Varying a nanobody against bacterial ribonuclease H

The target was bacterial ribonuclease H: MTGVVEIFTDGACSGNPGPGGWGALLRCGAHEREIAGGEAVTTNNRMELLAAIKALEVLKRRSVVRLYTDSQYVQRGVEEWMAGWKAKGWPKRIKNQDLWLRLDALTAQHDVRFLWVRGHAGHPENERADALARSAIGG

The starting nanobody, numbered sequentially along its chain, was: EVQLVESGGGLVQPGGSLTLSCAASGFTIDDYIMAWYRQAPGKKRELVAYIFDEDNIGYMKSVKGRFTISRDNAKNSVYLQMNSLRAEDTAVYYCAAFSQDENQMYWGQGTLVTVSS

Predicted complex (target, then binder):
Amino acid sequence: MTGVVEIFTDGACSGNPGPGGWGALLRCGAHEREIAGGEAVTTNNRMELLAAIKALEVLKRRSVVRLYTDSQYVQRGVEEWMAGWKAKGWPKRIKNQDLWLRLDALTAQHDVRFLWVRGHAGHPENERADALARSAIGG
Amino acid sequence: EVQLVESGGGLVQPGGSLTLSCAASGFTIDDYIMAWYRQAPGKKRELVAYIFDEDNIGYMKSVKGRFTISRDNAKNSVYLQMNSLRAEDTAVYYCAAFSQDENQMYWGQGTLVTVSS
Repeated sequence: MTGVVEIFTDGACSGNPGPGGWGALLRCGAHEREIAGGEAVTTNNRMELLAAIKALEVLKRRSVVRLYTDSQYVQRGVEEWMAGWKAKGWPKRIKNQDLWLRLDALTAQHDVRFLWVRGHAGHPENERADALARSAIGG
Repeated sequence: EVQLVESGGGLVQPGGSLTLSCAASGFTIDDYIMAWYRQAPGKKRELVAYIFDEDNIGYMKSVKGRFTISRDNAKNSVYLQMNSLRAEDTAVYYCAAFSQDENQMYWGQGTLVTVSS
């Protein structure tokens, strides 16, 4: 791989908890890949995390990644909160620890930068990821 | 209607202290990550401190040891005790709440803290 991998993610959920979906668009140079999946009972933040996790799992080798999300939960968790959680042995009140642990392992395998984008602000790639997530709601 | 309302800002001399308060309405803060952010003119908004509970608190380096974040779930409120204030602490301080379940965040309108001789 000779360029930066760009990943655009989104999660969606009908109810909280409720049926949910996740979607991602991966781009490297001229190549693109779309992925999506769903779950019958989940939350929006779980789908936001899973979108990032599933996209990073597609990568076959250590990559330089820019991951775009409209989820400040995901971005701030990775950038601001997770170091403290790890140092304290994952306090019980922190939800979604199963997914946070998977994401932490993946961000250690790659050189990932999380970039926040405002939802519905004319970012076509994130709108594609949103459509993928919504179409996958419920599995 | 969801609101976060900050209060307690004002003018203080270097070395002084202030307590900021953030009252939440329209939701309960129990399961939210609560935080204080600040923004000085011409600079981006930066995290000052966050709290989930008494065992899960984080501070930016420049305020650690001087500022204390706390929460009172019964009063649905979050506080920032600021001691040993410096000119560089001058900023608008914002209370924020981040849901752990929904892709939902709330921000207050901000309260101005000015540290000046």

Every gain, loss and tie described here is a computational estimate, and the structures too were computed rather than measured.

The first step was Asp101→Lys in the nanobody's CDR3 loop, and its predicted affinity fell far below that of the starting design. Asp101 had rested against the target's Thr43, formed a salt bridge with its Lys95, and made backbone-to-backbone hydrogen bonds with its Asn44 and Asn45. The variant could not be placed reliably on the target, but the likely trouble was a positive charge facing Lys95, turning attraction into repulsion. The starting design remained the running best.

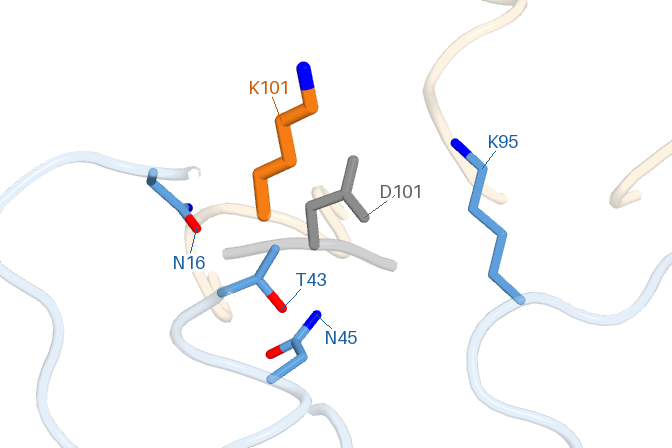
Asp101→Lys is shown with the old side chain in gray, the new one in orange, and target residues Asn16, Thr43, Asn45 and Lys95 in blue. Here and below, any dashes link polar atoms that lie close in one sampled model; some don't hold up in repeat predictions, and the text doesn't count them.

The next step combined Ile57→Ser in CDR2 with Glu102→Arg in CDR3. With both changes made, predicted binding stayed put, and neither was kept. Ile57 had only grazed the target's Lys88, whereas Ser57 made a backbone hydrogen bond to it. Arg102 did what the glutamate had done, lying against the target's Asn16 and bonding to Asn45 through its backbone. Those contacts survived a charge reversal, which suggested that charge mattered little at position 102.

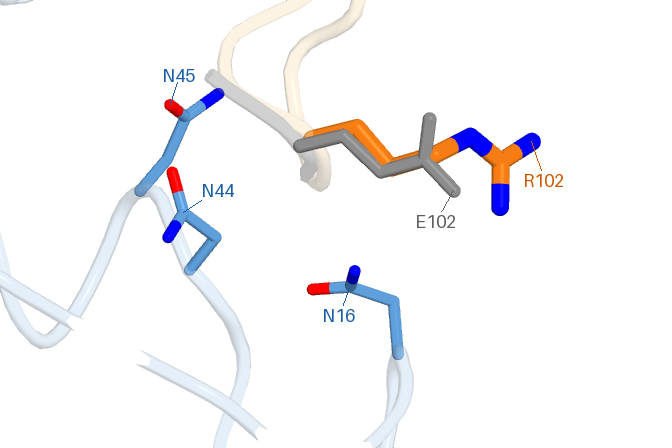
Glu102→Arg is shown with target residues Asn16, Asn44 and Asn45.

For Tyr50→Ser in CDR2, the model returned impaired binding, and the change was dropped. The tyrosine had sat against the target's Trp81, in a helix. No dependable structure emerged for the variant, but serine is probably too short to cover a tryptophan as an aromatic ring can.

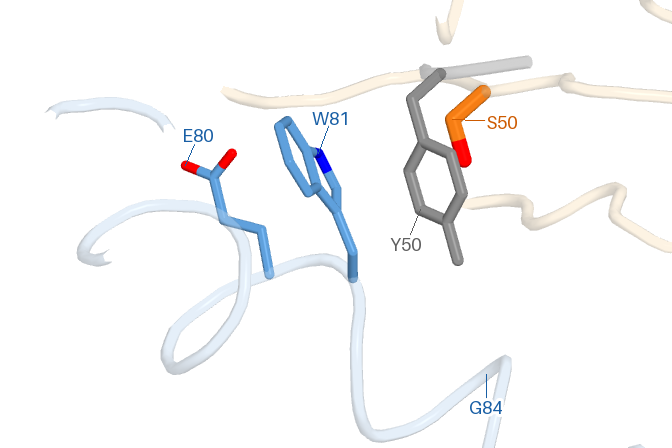
Tyr50→Ser is shown with target residues Glu80, Trp81 and Gly84.

For predicted binding, Glu102→Asn was inconsequential, so the running best stood. Asn102 kept the backbone hydrogen bond to the target's Asn45 but no longer leaned on Asn16. Nearby, the nanobody's Asp101 lost its packing against target Thr43, and its Asn103 lost hydrogen bonds to target Asn45 and Glu48. Apparently these contacts could be given up at little cost.

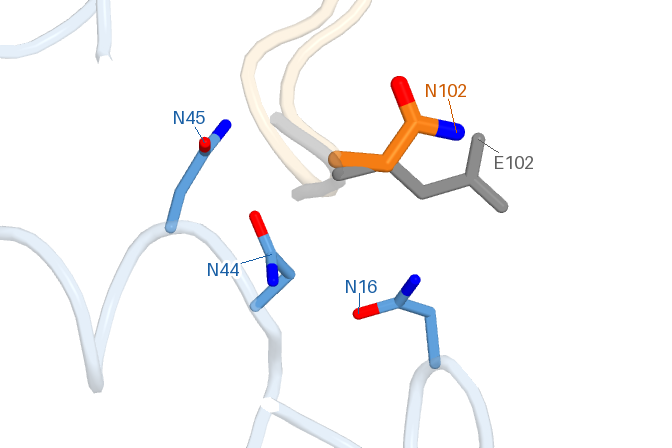
Glu102→Asn is shown with target residues Asn16, Asn44 and Asn45.

Taken as a pair, Asp30→Tyr in CDR1 and Ser99→Phe in CDR3 gave a variant expected to bind far less tightly than the running best. Both original residues had hydrogen-bonded through their backbones, Asp30 to the target's Arg93 and Ser99 to its Asn45. A bulky ring might keep a backbone from approaching closely enough for such a bond. With no trustworthy model of the complex, however, the loss could not be assigned to either change, and both were discarded.

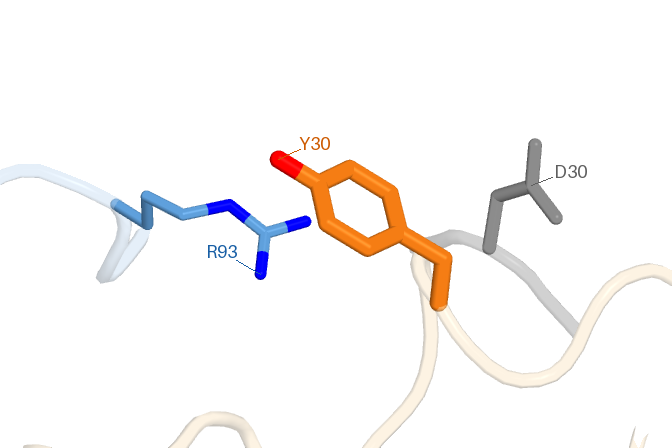
Asp30→Tyr is shown with target residue Arg93.

In silico, the Tyr50→Ala variant's affinity declined steeply relative to the running best, and the tyrosine stayed. As with serine, the ring that had met the target's Trp81 was gone and the binding geometry became uncertain. Both small replacements pointed to a need for a large packing surface here, though the contacts did not explain why alanine fared worse.

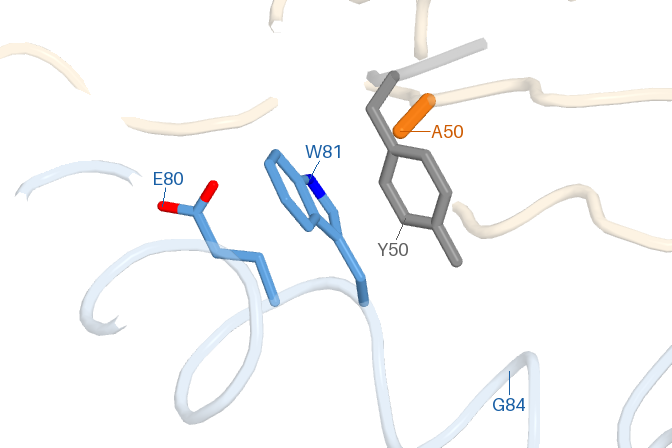
Tyr50→Ala is shown with target residues Glu80, Trp81 and Gly84.

With Asp55→Asn in CDR2, the computed affinity of the running best was retained, and the change was not adopted. Asp55 had made a backbone hydrogen bond to the target's Lys88, while Asn55 merely brushed Lys88 and Pro91. The backbone bond from the nanobody's Asp30 to target Arg93 also disappeared. Neither these bonds nor the negative charge at position 55 seemed essential.

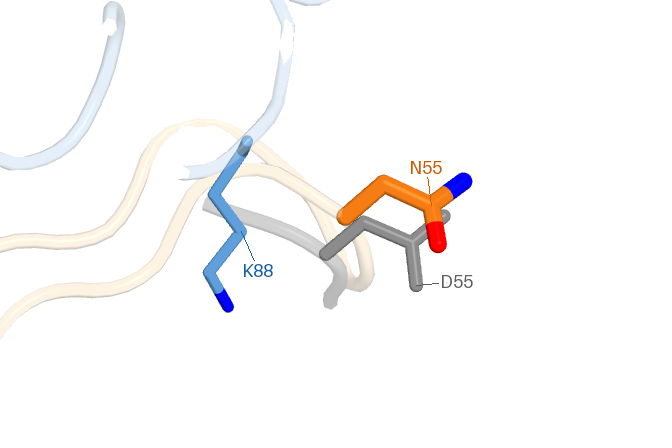
Asp55→Asn is shown with target residue Lys88.

When Asp31→Trp and Ile33→Trp were made together in CDR1, predicted binding went down sharply, and the pair was set aside. Asp31 had formed a salt bridge with the target's Arg93, and Ile33 had nestled against its Trp81. The variant had no convincing placement on the target. Losing the charge pair could have been responsible, as could crowding from either large ring.

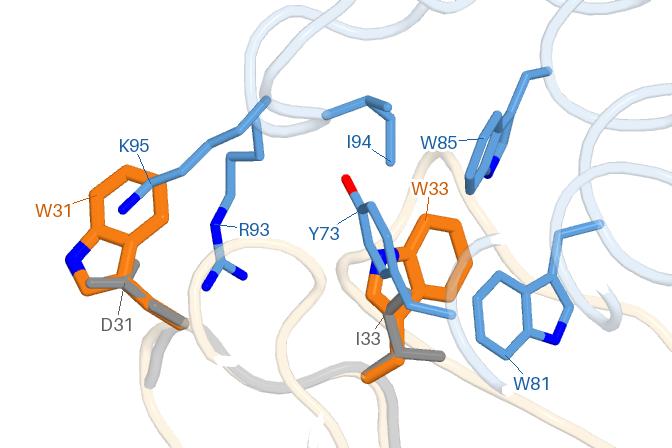
Ile33→Trp and Asp31→Trp are laid onto the earlier design's pose, with target residues Tyr73, Trp81, Trp85, Arg93, Ile94 and Lys95.

The model's output for Ile33→Trp by itself was severely impaired binding, again without a reliable complex, so Ile33 stayed. This change was thus enough for a large loss even with Asp31 in place, although that did not show Asp31→Trp to be harmless. The space beside the target's Trp81 probably suited a compact, branched hydrophobic side chain and had no room for an indole.

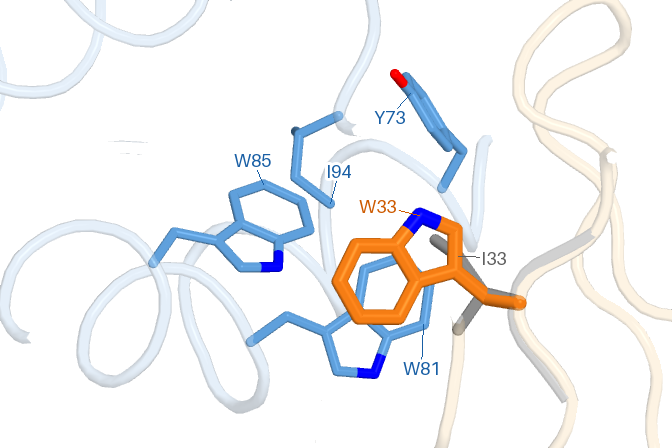
Ile33→Trp is laid onto the earlier design's pose, with target residues Tyr73, Trp81, Trp85 and Ile94.

For predicted binding, the combination of Asp55→Gln in CDR2 and Met105→Gln in CDR3 was beneficial, and this variant became the running best. Gln55 gave up the backbone hydrogen bond to the target's Lys88 and only skimmed Lys88 and Pro91, while the nanobody's Asp30 lost its backbone bond to target Arg93. Gln105 lay against the target's Gln72, as the methionine had.

A polar amide may suit a glutamine neighbour better than a greasy methionine does, and the earlier tie for Asp55→Asn would fit a gain arising at position 105. Still, neither change was tested alone, and the contacts offered no clear explanation, so the credit belonged to the pair.

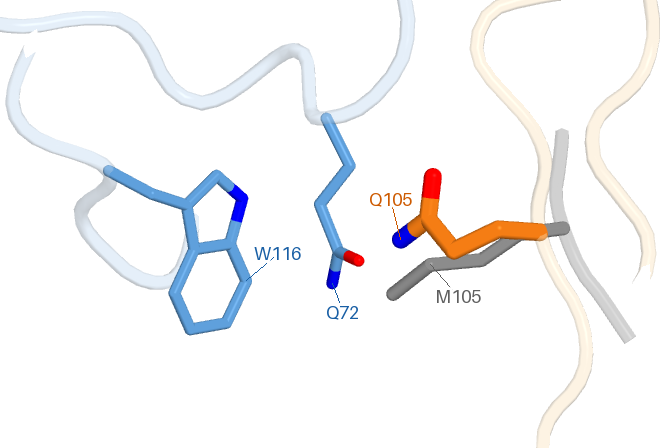
Met105→Gln is shown with target residues Gln72 and Trp116.

Taken together, Ser99→Asp and Asn103→Asp in CDR3 gave a variant predicted to bind less tightly than the new running best, and neither was carried forward. Both positions kept their backbone hydrogen bonds to the target's Asn45. Asn103 had also bonded to the target's Glu48 and Asp70 and rested on Ser71. Asp103 lost the bonds to those acids, instead lying against Ser71 and Gln72 and bonding to the backbone of Gln72 and Tyr73.

Elsewhere, the nanobody's Asp101 gained a backbone bond to target Asn45 and its Glu102 a hydrogen bond to target Asn16, while its Trp107 came away from target Arg76. One plausible reading was that extra negative charge near Glu48 and Asp70 outweighed the new bonds, since asparagine can donate a hydrogen bond to an acid that aspartate would repel. The share due to each change remained unknown.

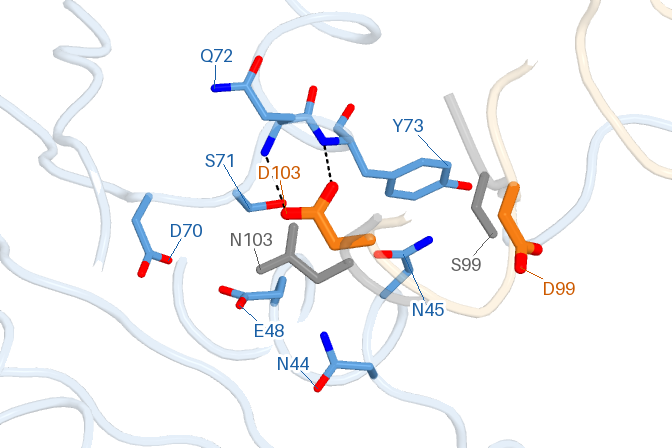
Asn103→Asp and Ser99→Asp are shown with target residues Asn44, Asn45, Glu48, Asp70, Ser71, Gln72 and Tyr73.

In silico, the affinity of the Phe98→Pro variant dropped far below that of the running best, which was left as it was. Phe98, in CDR3, had pressed against the target's Arg76 and Trp81, both good partners for an aromatic ring. The variant's placement was too uncertain to interpret, but proline removed that ring and may also have bent the backbone leading into the rest of the loop.

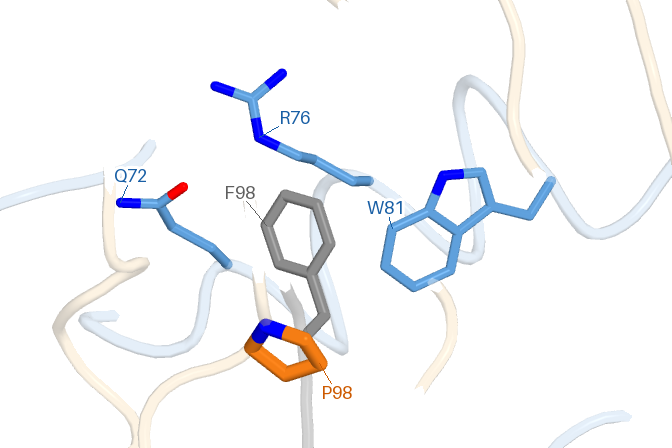
Phe98→Pro is laid onto the earlier design's pose, with target residues Gln72, Arg76 and Trp81.

With Asp53→Trp in CDR2 and Asp101→Ser in CDR3, modelled affinity was greatly diminished, and both were rejected. Asp53 had made only glancing contact with the target's Arg93, whereas Asp101 had supplied the salt bridge to Lys95 and backbone bonds to Asn44 and Asn45. No credible complex was obtained. Loss of the salt bridge would agree with the result for Asp101→Lys, but the bulky tryptophan could also have contributed.

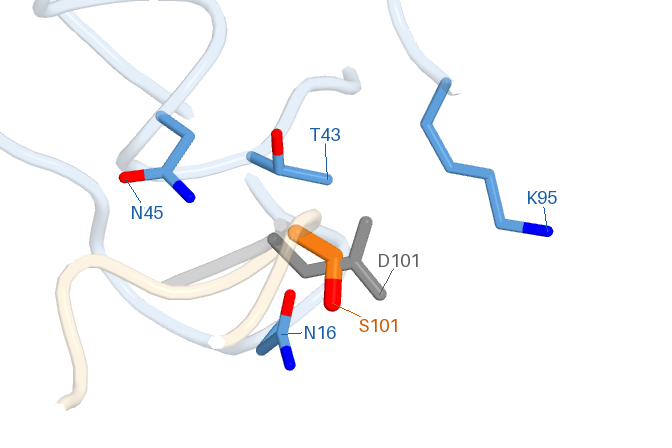
Asp101→Ser is shown with target residues Asn16, Thr43, Asn45 and Lys95.

When Phe52→Leu was made in CDR2, predicted binding went up sharply, and the variant became the running best. Leucine sat against the target's Arg93 and Ile94 just as phenylalanine had, so the differences lay around it. The nanobody's Asp30 regained its backbone bond to target Arg93, its Gln100 bonded to the backbone of that same arginine, and its Tyr50 now reached target Trp85. The smaller side chain probably let the surfaces settle together while preserving the hydrophobic contact.

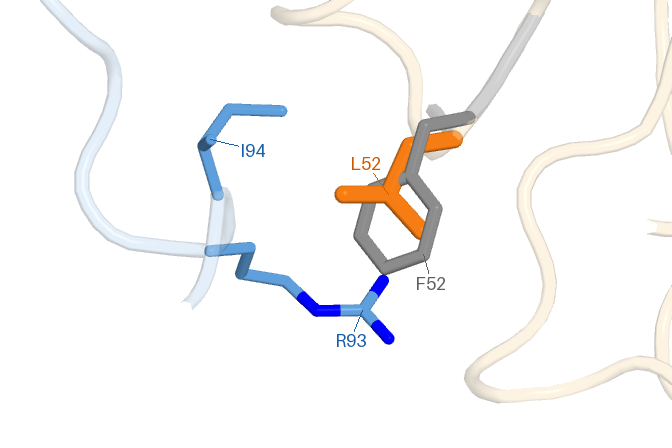
Phe52→Leu is shown with target residues Arg93 and Ile94.

For Asp30→Asn in CDR1, the model reported essentially unaltered binding, and Asp30 was retained. Asn30 made the same backbone hydrogen bond to the target's Arg93. Because that contact ran through the main chain, a neutral side chain of similar size could presumably serve equally well.

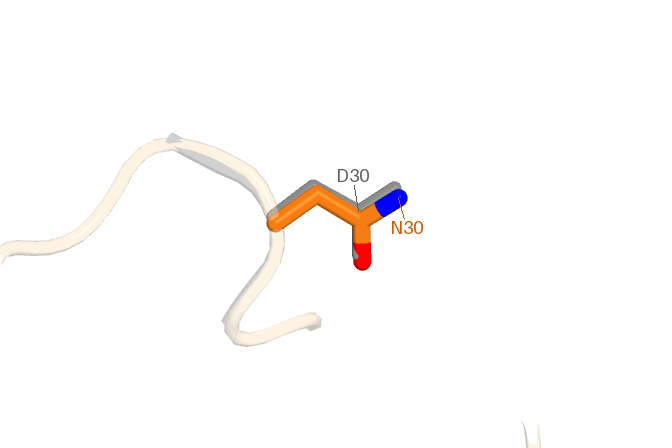
Asp30→Asn is shown with no target residue near enough to be drawn.

The best design overall carried Phe52→Leu, Asp55→Gln and Met105→Gln. It was predicted to bind far better than the start, with a confidently modelled interface.

Its sequence was: EVQLVESGGGLVQPGGSLTLSCAASGFTIDDYIMAWYRQAPGKKRELVAYILDEQNIGYMKSVKGRFTISRDNAKNSVYLQMNSLRAEDTAVYYCAAFSQDENQQYWGQGTLVTVSS

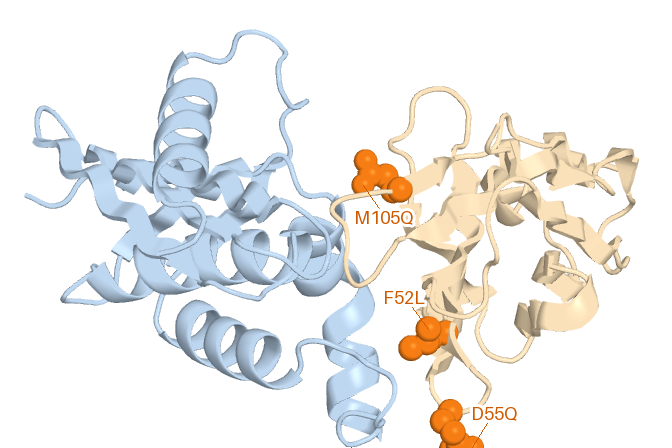
The whole final complex is shown with the target in pale blue, the nanobody in pale orange, and the side chains that differ from the start as orange spheres.

Against this target, the predictions favored well-fitted hydrophobic side chains around its Trp81, with aromatic rings at nanobody positions 50 and 98 and a compact isoleucine at 33. Against the target's Arg93 and Ile94, they preferred leucine to phenylalanine at 52. They also favored a CDR3 whose backbone bonded to the target's Asn44 and Asn45, with an aspartate at 101 facing Lys95. Less certainly, since the evidence came from paired changes, they supported an acid at 31 for the target's Arg93, a serine at 99, a neutral amide at 103 beside the target's Glu48 and Asp70, and glutamines at 55 and 105. Nanobody positions 30, 55 and 102 tolerated other polar residues.

The changes to avoid, on these predictions, were a positive charge at 101, a small residue at 50, tryptophan at 33 and proline at 98, along with the paired addition of aromatic rings at 30 and 99 or of acids at 99 and 103.